Shaping a nanobody against AA9 family lytic polysaccharide monooxygenase A

A loop tryptophan, with a tyrosine as its immediate neighbor, marks the site where this nanobody meets its target, AA9 family lytic polysaccharide monooxygenase A.

Target sequence: MKLTTSVALLAAAGAQAHYTFPQTDINGQLSGEWVTIRETTNHYSHGPVTDVTSDQIRCYELNPGTPAPQIATVQAGGTVTFTVDPSIQHPGPLQFYMAKAPSGQTAATFQGTGNVWFKIYEDGPSGLGTSNITWPSSGKTEVSVKIPSCIAPGDYLLRVEHIALHSASTVGGAQFYLACAQLTVTGGTGTLNTGELVAFPGAYSATDPGILFQLYWPIPTSYTNPGPAPVSC

Starting nanobody: QVQLVESGGGLVQPGGSLRLSCAASGSSLRNYFLGWYRQAPGEQRESVASMSPKGETAYADSVKGRFTISRDNAKNTVALQMNSLKPEDTAVYYCHAFTISEDGANRYWGQGTQVTVSS

Co-folded model of the target and the binder:
Amino acid sequence: MKLTTSVALLAAAGAQAHYTFPQTDINGQLSGEWVTIRETTNHYSHGPVTDVTSDQIRCYELNPGTPAPQIATVQAGGTVTFTVDPSIQHPGPLQFYMAKAPSGQTAATFQGTGNVWFKIYEDGPSGLGTSNITWPSSGKTEVSVKIPSCIAPGDYLLRVEHIALHSASTVGGAQFYLACAQLTVTGGTGTLNTGELVAFPGAYSATDPGILFQLYWPIPTSYTNPGPAPVSC
Amino acid sequence: QVQLVESGGGLVQPGGSLRLSCAASGSSLRNYFLGWYRQAPGEQRESVASMSPKGETAYADSVKGRFTISRDNAKNTVALQMNSLKPEDTAVYYCHAFTISEDGANRYWGQGTQVTVSS
């Protein structure tokens, strides 16, 4: 069998591929759009945050201080799924952070300011140094995270974040797609060591090696996720 | 679109040399990032040597000092001079060219040429 001339099929590159995280799905209960997730500034445009020093890096809120209509309930150890509209269309890591609302506040009233955020999940690339660098979240129409079983029960913000690295070779080129869900977490043991708490903005520098990043040339041989290490039970 | 054809592979003894060449048609390579990748059986295709449009070069640590990438814009070719060859250099070698557009890289590959280093 002879190989014939290779033809570049489906080279439909070039359209800006932007996305949002508009719904939660917990135990098969899909929310309405922006019902449990604070509506983001990009609700129509689907565009990213690019300035890591902006307050938009926290929850990308369209109307700061205005909660989503509902707080979703999830058990510690349970899974929260975010839908992606339309899909994750750029290479880069997926990360999840949580912040606990202090006494006297709910997930709806809590703004998430200050050093209150801890990371519970991160992913990263496989195949560094090869022609086939892959990112686990690429192409996904939904993304999920398990709530730590040892978390303290209470009200939380859950921050989903995908960092698109296709333009990250210059300062300000990395694109952040994020949203915050409002949760009540039940049933946790309360023994989680949250580790380093960080602030948004504050956790990221525009020059962090996982944010200012040469994705294409020279081919990368390492990747360091920005922010603190994820915590676990 | 760019079409790439490699030549120059073959069987060589350890310590020997080979020169791979890649001819391009359909477009000038002048503004492309160029490279050579290799793939041994059961492994992923890994970068060996590459060159930016400006002529900056990058090499895998395993080949530094032994391999040299070059381009000839007049002939529309990219070459890999491979010296001091070792058995672990045995692989199919692929010519690679890409440009970066608004939403990613447009990548083009040759069909590959076999290099075997065996006593």

Residues are numbered sequentially along each chain, not by an antibody scheme. Every structure and outcome here is a computed prediction, and none has been checked in the laboratory.

At the start, target W217 is surrounded by the nanobody's F33 from CDR1 and S50, S52, E56 and A58 from CDR2, with S50 supplying a hydrogen bond. Target Y216 lies against F98, I100 and A105 of CDR3, while the framework meets a second target loop, G129 to S131. Each round makes one or more substitutions in the template, meaning the best design so far, and is judged against it.

Round 1. N106D puts a negative charge at a CDR3 position that has no steady contact with the target. The variant scores below the template. Its placement on the target is uncertain, and the contacts do not explain the loss.

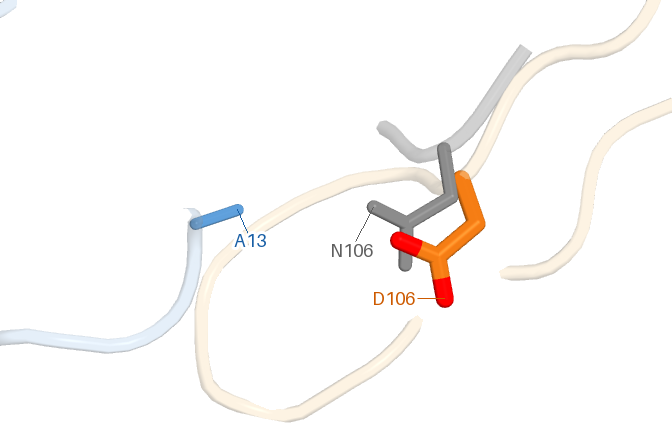
N106D is shown with target A13, with the old side chain gray, the new one orange and the target blue. These views use one predicted model apiece and draw its polar contacts as dashes; only those that persist from model to model count as bonds in the text.

Round 2. S52V replaces a CDR2 serine resting against target W217, and E102S replaces a CDR3 glutamate that grazes target H166 and S167. The modelled interaction gets weaker. No reliable binding geometry emerges. A branched valine may fit poorly beside the tryptophan, but either substitution could be responsible.

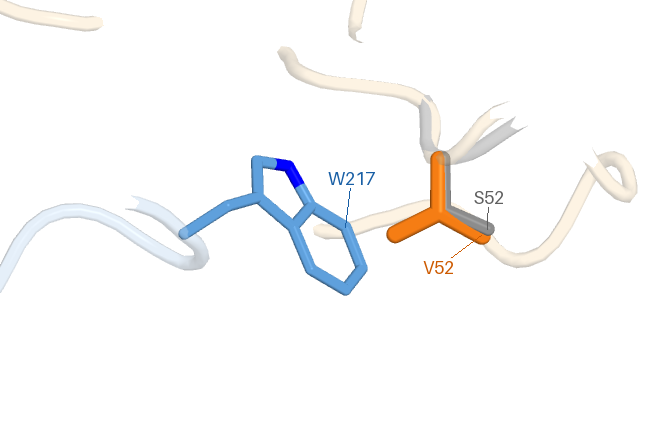
S52V is shown with target W217.

Round 3. M51V shortens a CDR2 residue that only brushes target W217. The modelled interface improves, and V51 enters the template. Valine makes the same marginal contact, so the benefit may be indirect, perhaps a steadier backbone under the neighboring S50 and S52.

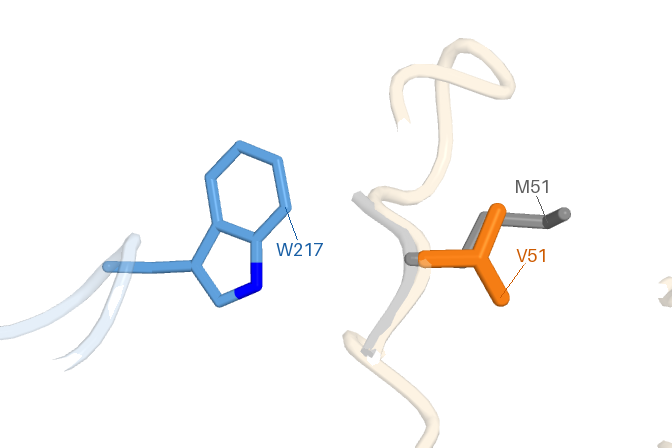
M51V is shown with target W217.

Round 4. I100L moves the branch point of a CDR3 side chain that lies against target Y216. It is predicted to be strongly deleterious. The nanobody can no longer be placed with confidence, which suggests that side-chain shape matters here, at least in this template.

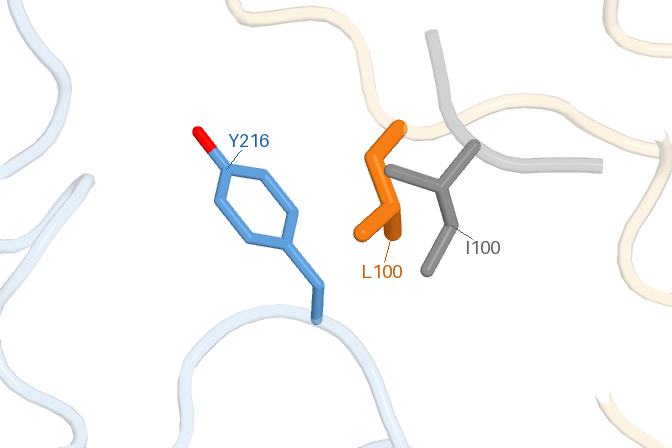
I100L is shown with target Y216.

Round 5. S52N enlarges the serine beside target W217, while R107H changes a CDR3 residue without a lasting target contact. The pair scores above the template, and both are kept. N52 leans on W217, the nanobody's E56 stops doing so, and H107 gains no steady contact. The flat amide may suit the indole ring, though the two substitutions cannot be credited separately.

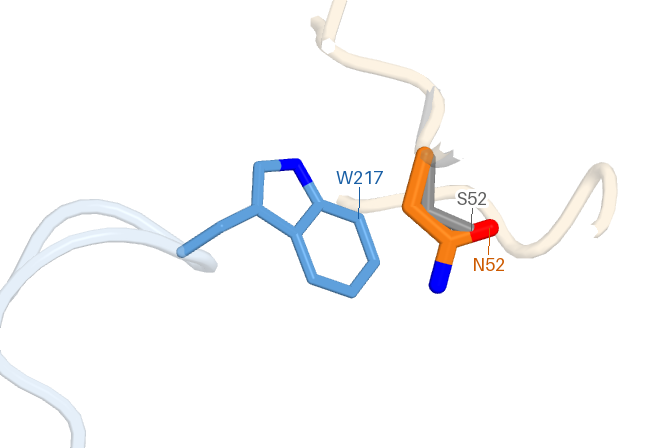
S52N is shown with target W217.

Round 6. I100L again alters the contact with target Y216, now alongside E102P at a position with no steady contact in this template. The combination is predicted to be roughly neutral, and the template stays. L100 sits against Y216, and P102 stays out of the interface. Leucine thus appears tolerable in some surroundings, whether because of the proline or the substitutions from round 5.

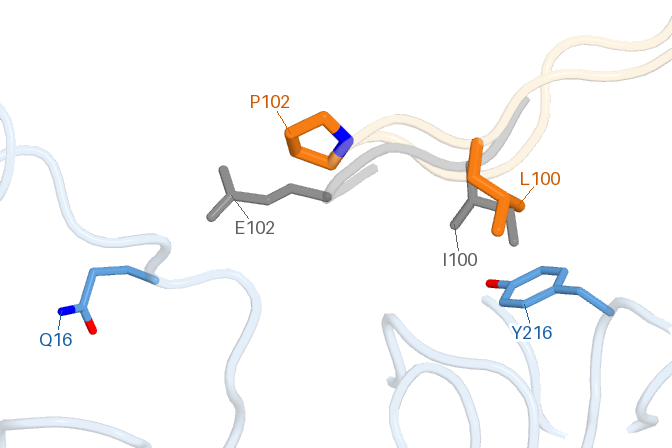
I100L and E102P are shown with target Q16 and Y216.

Round 7. F33L removes the CDR1 ring that meets target W217, and I100F introduces a ring where isoleucine meets target Y216. The modelled interface deteriorates sharply. No dependable pose remains. Lost aromatic contact at one position, crowding at the other, or both could account for this.

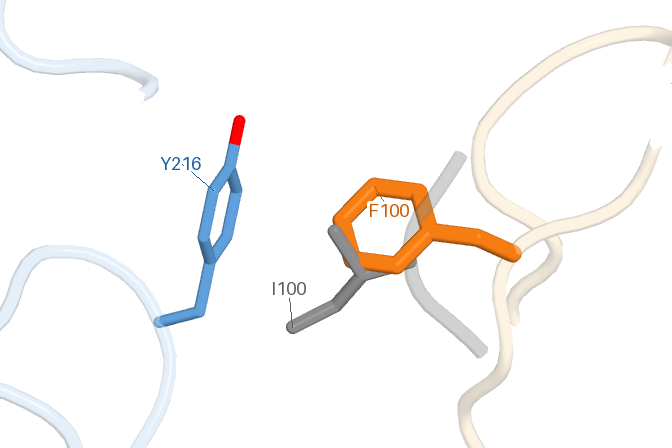
I100F is shown with target Y216.

Round 8. F33Y adds a hydroxyl and N52S restores serine, at two positions that both contact target W217. The variant scores about level with the template and is not adopted. Both new residues still meet W217, and the nanobody's E56 rejoins them. Tyrosine probably preserves what the phenylalanine ring provides, although opposing effects could be cancelling.

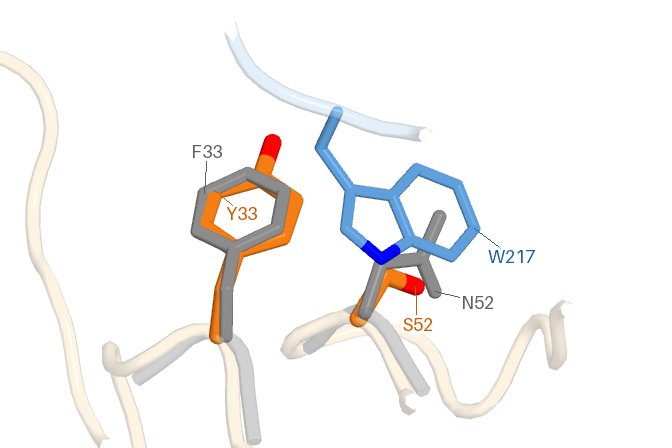
F33Y and N52S are shown with target W217.

Round 9. I100L, at the contact with target Y216, comes with S101T, whose serine has no steady partner on the target. The modelled interaction gets stronger, and both substitutions are carried forward. L100 keeps the contact with Y216, while T101 adds none. One possibility is that the branched threonine favors a CDR3 conformation that suits leucine, but its effect is not isolated.

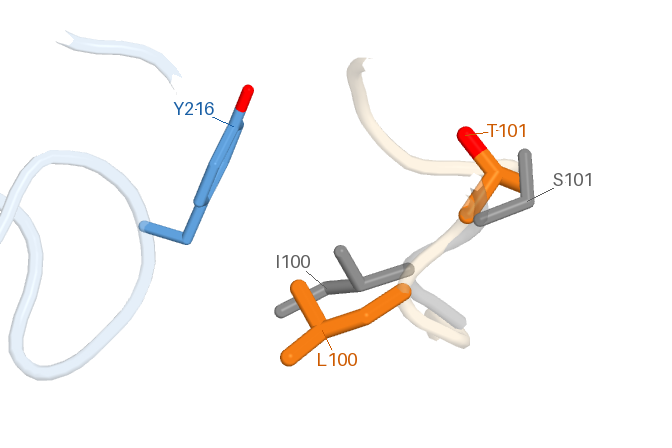
I100L and S101T are shown with target Y216.

Round 10. V51M and N52S revert two CDR2 residues, the first skimming target W217 and the second resting on it. The result is inferior by the score. Both positions keep their type of contact, and the nanobody's E56 returns to W217, so an added contact need not mean a better design. The loss is consistent with the benefit of valine in round 3, though position 52 may contribute.

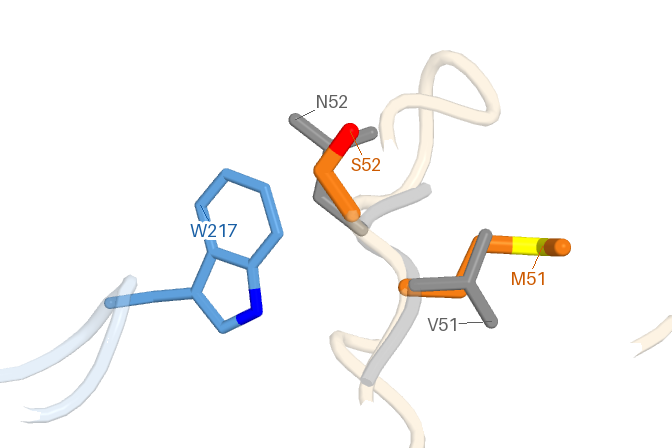
V51M and N52S are shown with target W217.

Round 11. F98Q and L100I change two CDR3 side chains that press against target Y216. The variant scores far below the template. Its binding geometry is unresolved. Since isoleucine serves in earlier templates, trading the aromatic ring for a polar amide is the likelier cause.

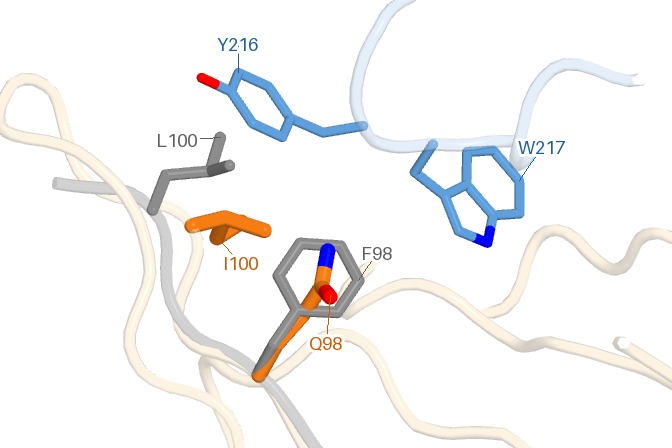
F98Q and L100I are shown with target Y216 and W217.

Round 12. T57F enlarges a CDR2 residue at the fringe of target W217, and E102H replaces a glutamate in faint contact with target H166 and S167. The modelled interaction is essentially unchanged, so neither is kept. F57 only brushes W217, as H102 does H166. Elsewhere, the nanobody's A58 gains contact with W217 and its Y37 loses contact with target I219. The new rings seem too peripheral to add much.

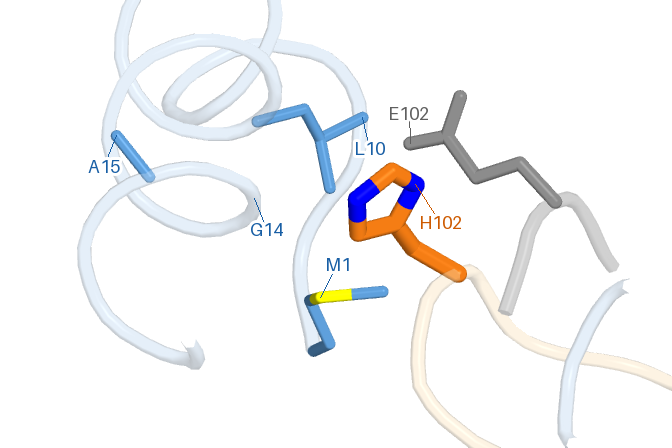
E102H is shown with target M1, L10, G14 and A15.

Round 13. F33A strips away the ring next to target W217, while L100P puts proline in place of the leucine on target Y216. Together they are predicted to be highly deleterious. The complex has no trustworthy arrangement. Alanine may leave a gap and proline may distort CDR3, but their shares are unknown.

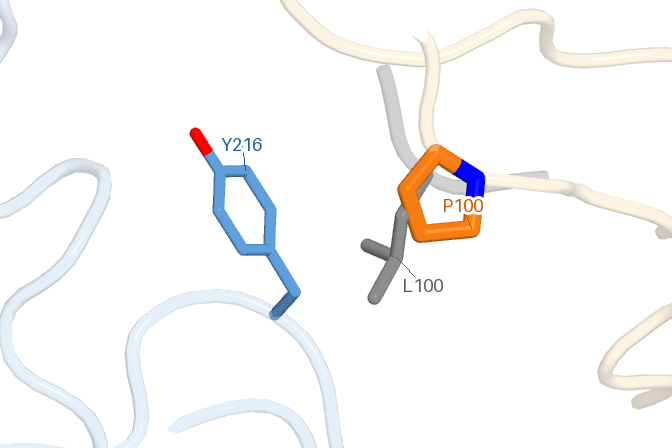
L100P is shown with target Y216.

Round 14. N52Q lengthens the amide side chain lying on target W217, and D103Y replaces a CDR3 aspartate that lightly touches target H90, H166 and Y216. The modelled interaction gets much weaker. With the pose in doubt, no new contacts can be assigned. Either larger side chain might crowd the site, or the loop may depend on the aspartate.

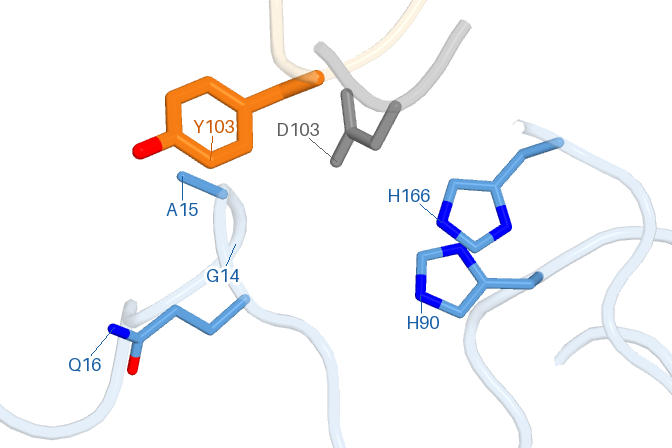
D103Y is shown with target G14, A15, Q16, H90 and H166.

Round 15. F98S, on its own, exchanges the ring against target Y216 for a small polar group. This variant is far inferior by the score. It finds no convincing position on the target. Taken with round 11, this suggests that position 98 needs a large nonpolar surface to cover the tyrosine.

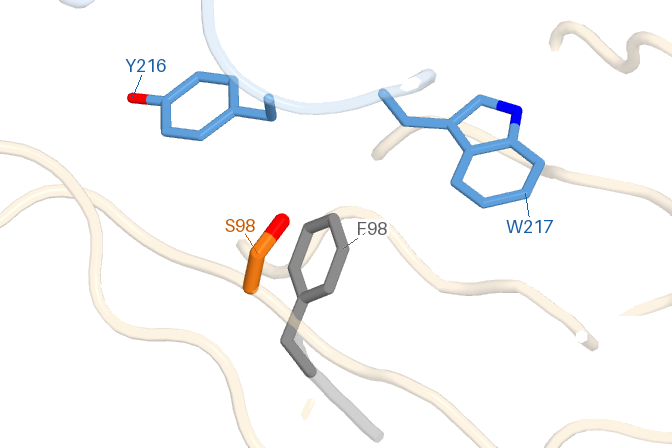
F98S is shown with target Y216 and W217.

Round 16. E102L replaces the glutamate that grazes target H166 and S167, and G104R replaces a CDR3 glycine just within reach of target Y216. The modelled interface deteriorates. Neither new side chain holds a steady contact, although the nanobody's D103 now settles against H166. The loop may need glycine's flexibility, or may tolerate the shift in charge poorly.

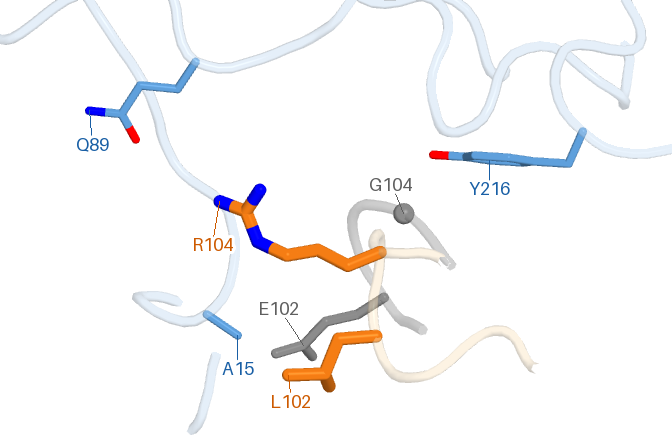
E102L and G104R are shown with target A15, Q89 and Y216.

The best design is the template from round 9. It carries M51V, S52N, I100L, S101T and R107H, scores far above the starting nanobody, and has a confidently predicted interface.

Final nanobody: QVQLVESGGGLVQPGGSLRLSCAASGSSLRNYFLGWYRQAPGEQRESVASVNPKGETAYADSVKGRFTISRDNAKNTVALQMNSLKPEDTAVYYCHAFTLTEDGANHYWGQGTQVTVSS

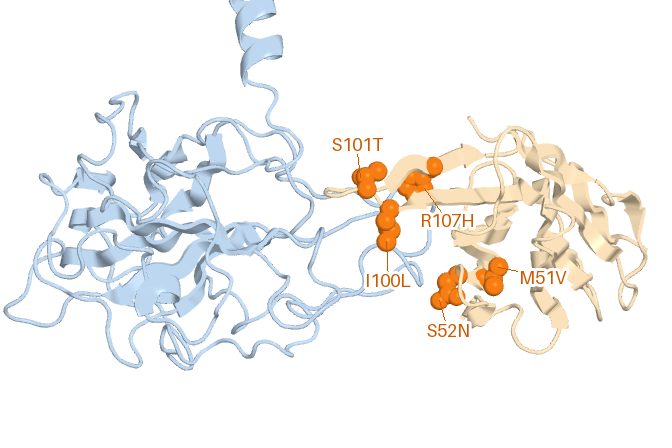
The final complex is shown with the target pale blue, the nanobody pale orange and the side chains that differ from the start as orange spheres.

The predictions favor a binder that fits closely around target Y216 and W217 while its framework holds the second loop. There, the nanobody's R45 and S47 make backbone-to-backbone hydrogen bonds with target S131 and G129, respectively. Its Q44 meets target T130, its Y37 and W109 meet target S131, and Y37 also reaches target I219. These framework positions are never varied, so their preferences remain unknown.

Around target W217, the favored nanobody has an aromatic ring at 33, valine at 51 and a compact polar residue such as asparagine at 52. It also retains the hydrogen bond from S50, with A58 resting on the adjacent target P218. Against target Y216, it has phenylalanine at 98, the unvaried A105 and a branched aliphatic residue at 100. Leucine is favored there in the company of T101, N52 and H107, yet fares very poorly in an earlier template that lacks them.

The predictions argue most clearly against a polar residue at 98, and also against aspartate at 106. Paired substitutions give less certain warnings against removing the ring at 33, placing valine or glutamine at 52, placing phenylalanine or proline at 100, and adding bulk at 103 or 104. The predicted gains come from modest changes that preserve the existing fit around the target's two aromatic residues.